Interviewer: What is the target, and where does the binder sit?

Designer: It is a DUF3253 domain-containing protein from Azohydromonas, possibly just one domain of it. A nanobody sits against two helical stretches and nearby loops. Every structure and outcome here is a prediction, and none rests on a binding measurement.

Interviewer: These are the sequences, each numbered sequentially rather than by an antibody scheme.

Target: MTPDPPPADDVACAIERALLDLLAARDASASVCPSEVARQLWPAAWREHLSDVRAVARVLAVQGRVTVTQRGRVLDPQAPWRGALRLALGGRDNRVA

Starting nanobody: QVQLVESGGGLVQAGDSLRLSCAASGRTFSRFGMAWFRQAPGKEREFVAAISPSGGSTYYADSVRGRFTISKDNAKNTVNLRMNSLKSEDTAIYYCAATFGSNEYGASNPLAYLYWGQGTQVTVSS

Modelled complex:
Amino acid sequence: MTPDPPPADDVACAIERALLDLLAARDASASVCPSEVARQLWPAAWREHLSDVRAVARVLAVQGRVTVTQRGRVLDPQAPWRGALRLALGGRDNRVA
Amino acid sequence: QVQLVESGGGLVQAGDSLRLSCAASGRTFSRFGMAWFRQAPGKEREFVAAISPSGGSTYYADSVRGRFTISKDNAKNTVNLRMNSLKSEDTAIYYCAATFGSNEYGASNPLAYLYWGQGTQVTVSS
């Protein structure tokens, strides 16, 4: 399958959608790493987008829509993150108001 | 990438009204929660107002409630801040900010916003 590139002006929106879709396709306790999201959107260039995925994850974590963990510990979305992360659904709705 | 450009700032007198506008580039504007923040010299950036992606919910800092109105025009890709009864303490650089999805939680938290404009100066002389 040849993935379509995301539109240049909504990279963060593409990441949000892909992340939430991946998490919704799994059971409630499942998690993904940032590279899984990037590889789905940019199979050939995913490493270039890891920082974008982390930035989106931080915004979603501040909003309570995603939980970020490392080695089983929930990370503070306001603190620096270092190393490999896992992303899971948070407890809050992401409804459009 | 999404870009936000503020306009409408200027020098006004206390009691005047002013309307700020923020134009957004890109096709995803209707999915964004939007906010205005402001920063006076020597102070921390402070929340002013926020609006949900659909425009159905609005949030205001206590210091501006009743005087400022945020509105969103998804057809024009703009968010506006109408500022009435301006006071000298409203003097600041006003920043437009955007995030995707509901901004109900963290609406006043700058870390909840992914995109930021460069700001527009509002100066209120007494």

The starting nanobody is the baseline. What happens with p.Tyr105Asp and p.Tyr115Asn together in its CDR3 loop?

Designer: Predicted binding is reduced. The binder's Tyr105 packs against and hydrogen-bonds to target Arg92, while its Tyr115 grazes target Ala12. The variant has no reliable pose, so its contacts are unknown and neither change can be singled out.

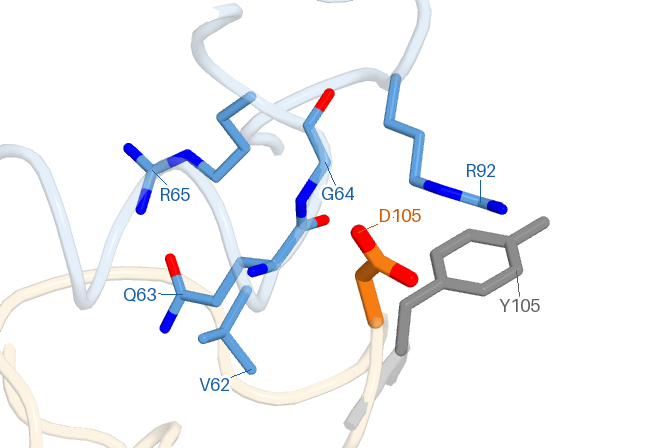
Position 105 in p.Tyr105Asp, overlaid on the earlier pose near target Gln63 and Arg92, with the old side chain gray, the new one orange and target residues blue. Each close-up shows one of several predicted models, with close polar atoms joined by dashes; the text goes by what most predictions agree on, which may be fewer bonds.

Interviewer: What about p.Ser52Asn in CDR2 with p.Leu111Asn in CDR3?

Designer: Predicted binding is essentially unchanged. Neither serine nor asparagine at 52 keeps steady contact with the target. At 111, leucine's packing against target Gln78 gives way to a hydrogen bond with it, plausibly an even trade.

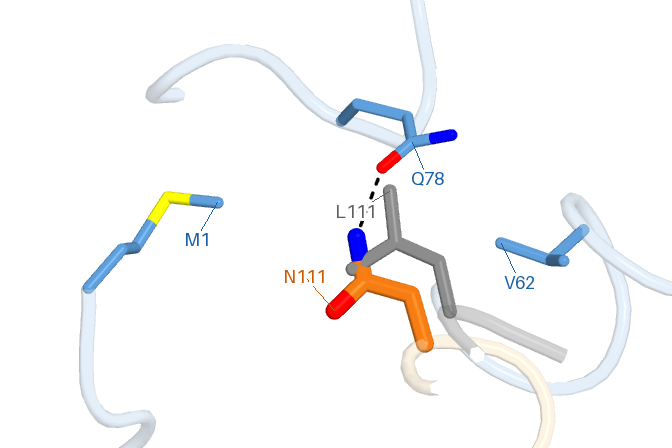
The p.Leu111Asn change with target Val62 and Gln78.

Interviewer: And p.Leu114Trp, also in CDR3?

Designer: That is predicted to impair binding. The binder's Leu114 rests against target Val59, a natural hydrophobic pairing. With tryptophan, no dependable pose emerges. The large ring may not fit, though there are no contacts to confirm that.

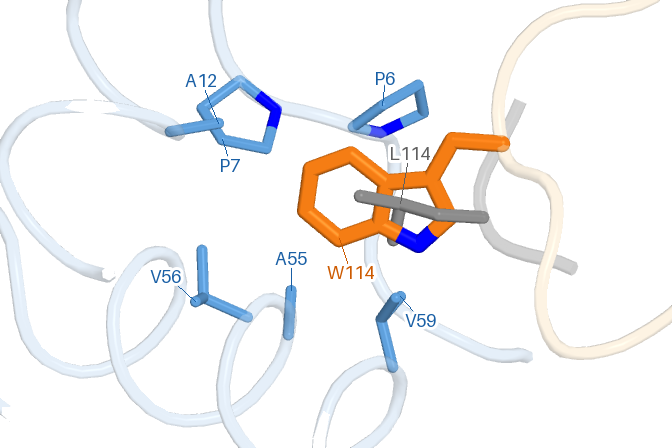
The p.Leu114Trp change with target Ala55, Val56 and Val59.

Interviewer: How does p.Tyr105Met fare on its own?

Designer: Expected affinity stays about level. Methionine gives up tyrosine's hydrogen bond and packing with target Arg92 and lies against target Gln63 instead. The Arg92 contact therefore seems replaceable.

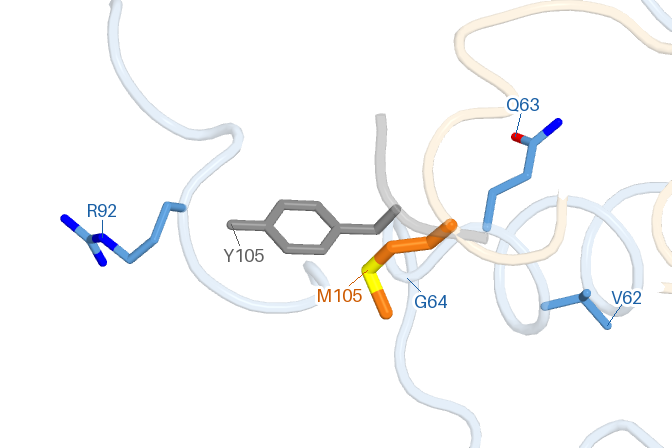
The p.Tyr105Met change with target Gln63 and Arg92.

Interviewer: What does p.Arg27Pro do in CDR1?

Designer: It makes little difference to predicted binding. Arginine only brushes target Asp9, whereas proline packs against it. The loop appears to tolerate the rigid ring without profiting from it, so the starting design remains the baseline.

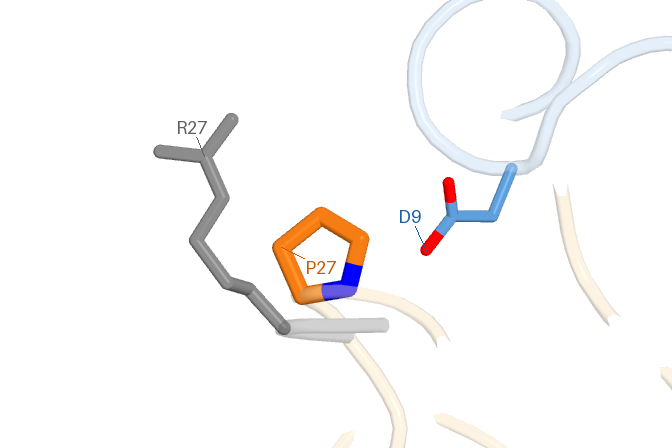
The p.Arg27Pro change beside target Asp9, with the old binder overlaid on the new pose.

Interviewer: What about p.Phe100Leu in CDR3?

Designer: Predicted binding is improved, and this becomes the baseline. Phenylalanine packs against target Ala12, Glu16, Val56, Val59 and Leu60. Leucine keeps the first three and adds Cys13, while its backbone hydrogen-bonds to target Gln63 and Arg65. The binder's Tyr115 also gains packing and a hydrogen bond with target Asp10. A smaller hydrophobic side chain probably lets the loop settle between the helices where its backbone can find partners.

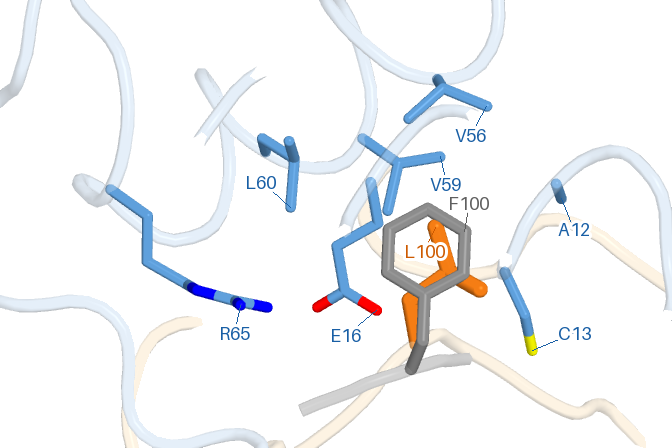
The p.Phe100Leu change among target Ala12, Cys13, Glu16, Val56 and Arg65.

Interviewer: With that carried forward, what comes of p.Arg31Lys in CDR1?

Designer: Predicted binding hardly moves. The binder's Arg31 forms a salt bridge with target Glu16 in the starting design, but has no stable contact in this baseline. Lysine keeps the positive charge and lies near target Arg17, a like charge, with no evident penalty.

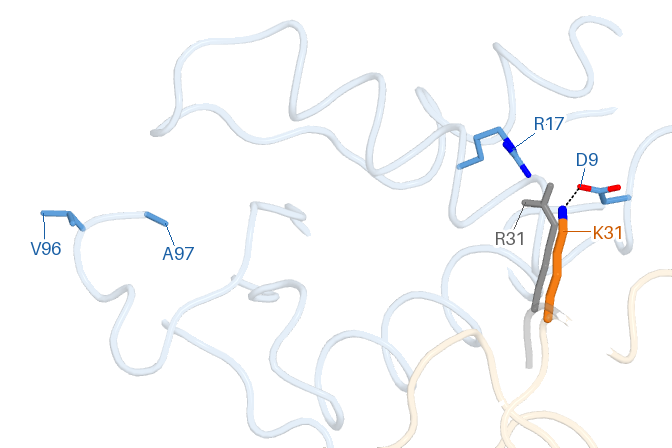
The p.Arg31Lys change with target Asp9 and Arg17.

Interviewer: And p.Thr28Gly in the same loop?

Designer: Affinity is expected to stay much the same. Threonine packs against target Asp10 and Cys13, while glycine, with no side chain, only skims target Asp9. Threonine's packing apparently contributes little.

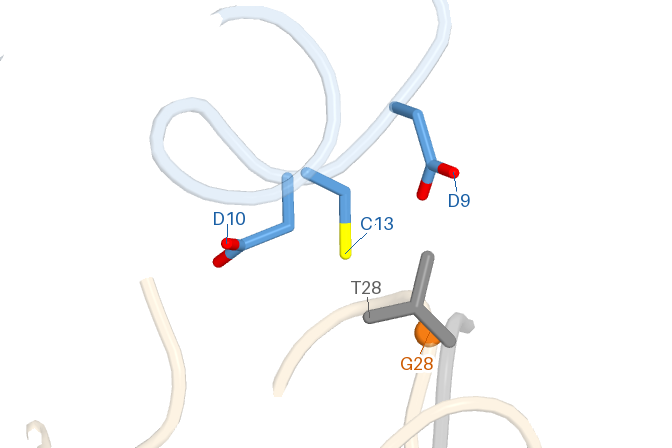
The p.Thr28Gly change with target Asp9, Asp10 and Cys13.

Interviewer: How do p.Leu100Arg and p.Tyr113Gly fare together in CDR3?

Designer: They are expected to reduce affinity sharply. In the baseline, the binder's Leu100 nestles between the helices and its Tyr113 has only a glancing contact with target Val59. The variant cannot be placed with confidence. A long, charged side chain may be a poor match for leucine's largely hydrophobic surroundings, but glycine could also loosen the loop, and the effects cannot be separated.

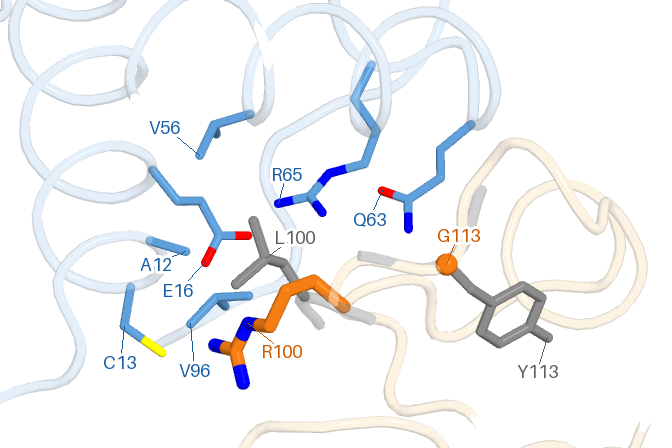
The p.Leu100Arg and p.Tyr113Gly variant overlaid on the earlier pose, with target Ala12, Cys13, Glu16 and Val56.

Interviewer: Back in CDR1, what about p.Arg27His?

Designer: Predicted binding is about the same. Arginine here hydrogen-bonds to the backbone of target Ala8, and histidine makes no lasting contact. That bond seems dispensable, perhaps because water competes for it.

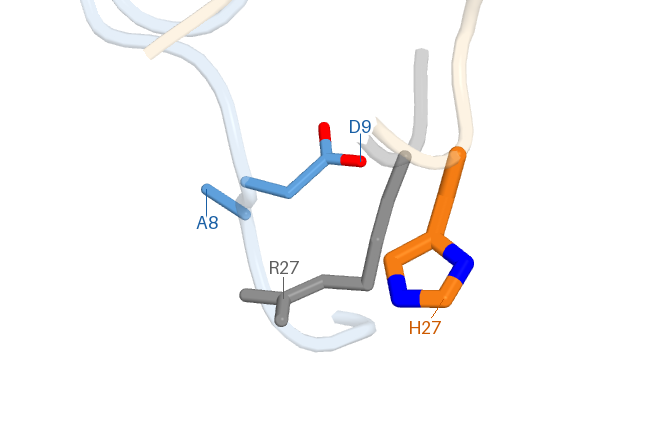
The p.Arg27His change with target Ala8 and Asp9.

Interviewer: What is the effect of p.Tyr105Phe?

Designer: There is no appreciable shift in predicted binding. Both rings pack against target Arg92, and in this baseline the tyrosine hydroxyl has no hydrogen bond to the target to lose. The binder's Tyr115 picks up packing with target Ala12, without clear benefit.

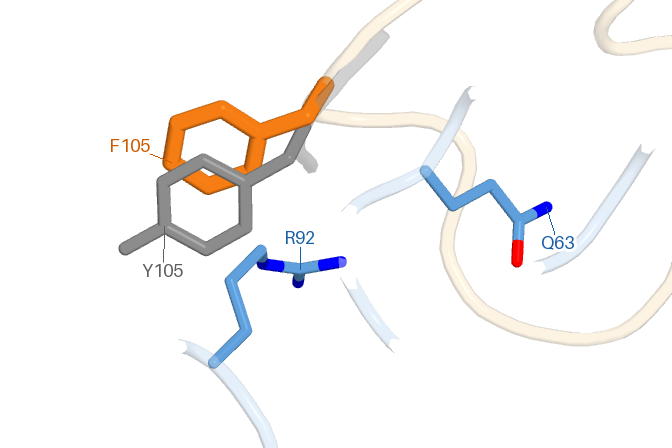
The p.Tyr105Phe change with target Gln63 and Arg92.

Interviewer: And p.Tyr105Gly?

Designer: This too leaves predicted binding effectively unchanged. The packing on target Arg92 disappears, and glycine makes only faint contact with target Val62 and Gln63. Since the whole side chain can go, position 105 seems to bear little load.

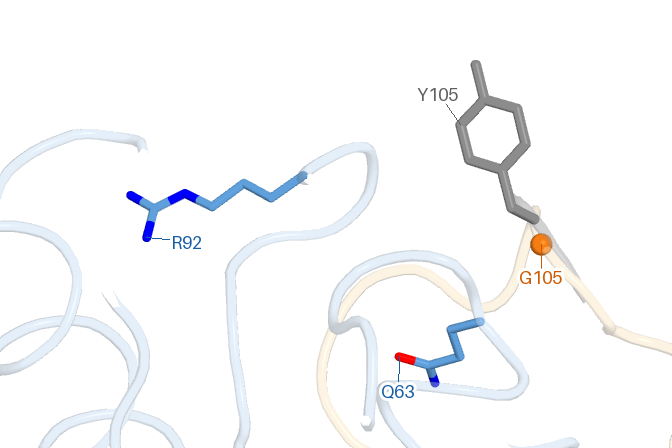
The p.Tyr105Gly change with target Gln63 and Arg92.

Interviewer: What happens when p.Tyr105Lys comes with p.Tyr115Trp?

Designer: The pair is expected to enhance affinity, and both changes enter the baseline. Lysine leaves target Arg92 to pack against Gln63 and Gly64. Tryptophan trades tyrosine's contacts with target Asp10 for packing on Pro6, Asp9 and Ala12, plus a hydrogen bond to the Pro7 backbone. The pose shifts: the binder's framework Val2 now packs on target Asp9 and its Thr28 hydrogen-bonds to that residue, while its Phe32 loses target Cys13. Tryptophan's broad ring and hydrogen-bond donor plausibly suit this proline-rich stretch, but this design alone cannot divide the credit.

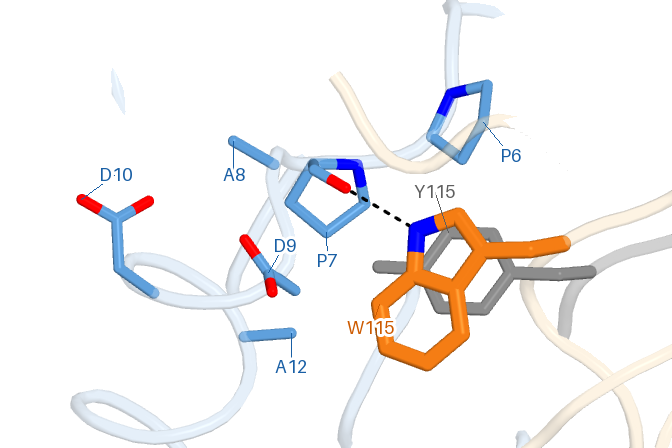
Position 115 in p.Tyr115Trp, with target Pro6, Pro7, Asp9, Asp10 and Ala12.

Interviewer: From there, what does p.Trp115Gly do?

Designer: It is predicted to impair binding, so tryptophan stays. Glycine holds no steady contact, losing the packing on target Pro6, Asp9 and Ala12 and the bond to Pro7. The binder's Phe32 regains target Cys13, evidently without making up the loss. This isolates a contribution from the tryptophan side chain, though it leaves lysine's share open.

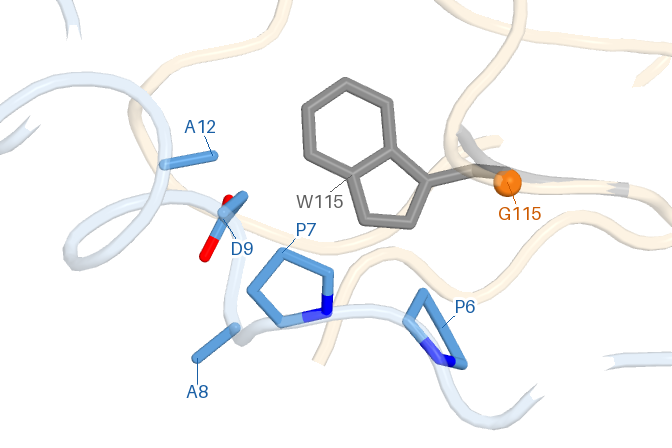
The p.Trp115Gly change with target Pro6, Pro7, Asp9 and Ala12.

Interviewer: How about p.Leu111Ile?

Designer: Predicted binding remains comparable. Isoleucine keeps leucine's contact with target Gln78 and also reaches Arg58 and Val62. The contacts do not explain why that extra packing brings no gain.

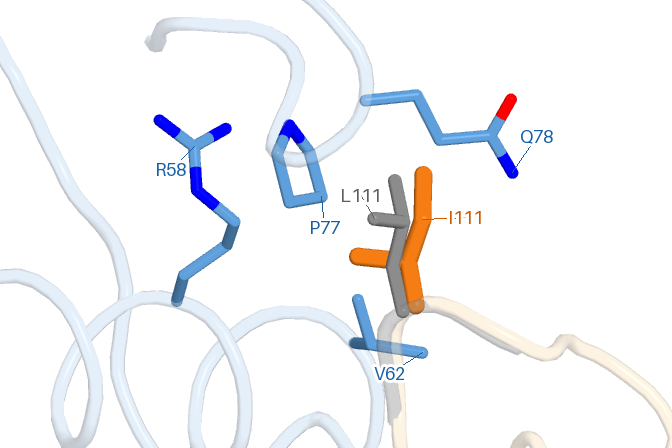
The p.Leu111Ile change with target Arg58, Val62 and Gln78.

Interviewer: And p.Thr28Gln?

Designer: That change is predicted to improve binding and joins the baseline. Threonine hydrogen-bonds to target Asp9. Glutamine bonds to it through its own backbone and packs against both Asp9 and Cys13. The backbone of the binder's Arg27 also gains a bond to Asp9. In CDR3, Asn103 gains a bond to the backbone of target Gln63, while Thr99 loses its bond to that residue. The longer side chain may help seat CDR1 where its backbone can engage the aspartate.

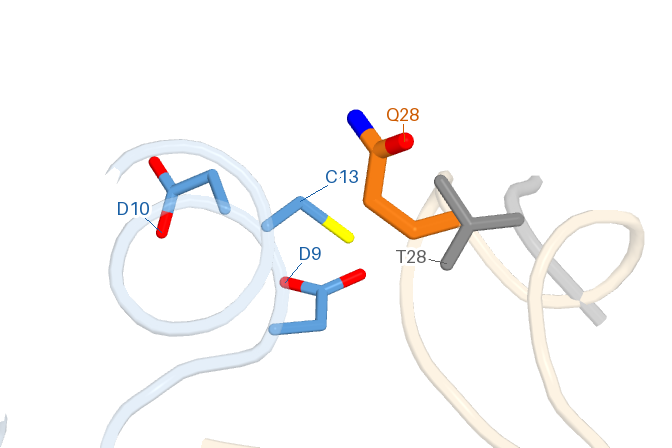
The p.Thr28Gln change with target Asp9, Asp10 and Cys13.

Interviewer: What does p.Leu100Tyr do?

Designer: Predicted binding is greatly reduced. Tyrosine still packs on target Cys13 and Glu16, but loses Ala12, Val56 and the backbone bonds to Gln63 and Arg65. The binder's Gln28 and Arg31 lose target Cys13, and its Asn103 loses the Gln63 bond, although its Ser102 gains a backbone bond there. As leucine also outperforms phenylalanine, a ring probably crowds this spot, and a polar hydroxyl may add to the mismatch.

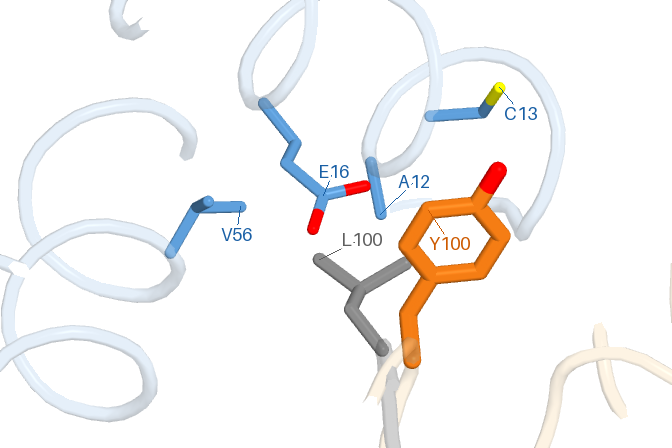
The p.Leu100Tyr change with target Ala12, Cys13, Glu16 and Val56.

Interviewer: Which design is best overall?

Designer: The one carrying p.Thr28Gln, p.Phe100Leu, p.Tyr105Lys and p.Tyr115Trp. Its predicted binding is much improved over the start, and its interface is modelled with confidence.

Final nanobody: QVQLVESGGGLVQAGDSLRLSCAASGRQFSRFGMAWFRQAPGKEREFVAAISPSGGSTYYADSVRGRFTISKDNAKNTVNLRMNSLKSEDTAIYYCAATLGSNEKGASNPLAYLWWGQGTQVTVSS

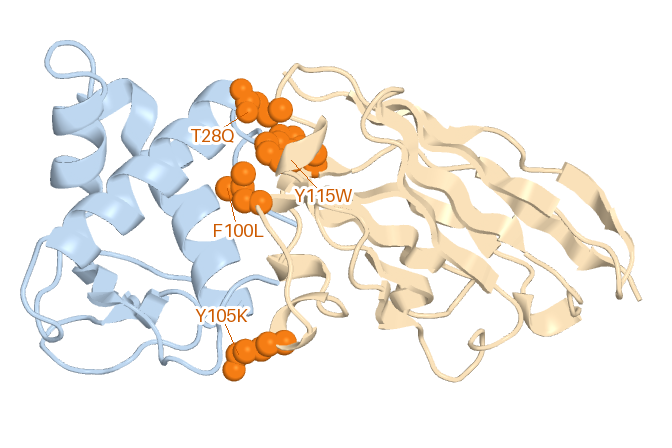
The whole final complex, with the target pale blue, the binder pale orange and side chains that differ from the start as orange spheres.

Interviewer: So what does this target want from a binder?

Designer: The predictions favor a compact hydrophobic leucine at binder position 100, packed among target Ala12, Cys13, Glu16 and Val56, with its backbone bonded to Gln63 and Arg65. At 115 they favor tryptophan, which covers target Pro6, Asp9 and Ala12 and bonds to the Pro7 backbone. Glutamine suits 28, with the CDR1 backbone engaging target Asp9, and leucine suits 114, against target Ala55 and Val59. Binder positions 27, 31, 105 and 111 look more forgiving among the changes tried.

The predictions argue against aromatic rings at 100, especially tyrosine, against tryptophan at 114, and against removing the side chain at 115. Arginine at 100 with glycine at 113, and aspartate at 105 with asparagine at 115, are also disfavored, though the evidence covers them only as pairs.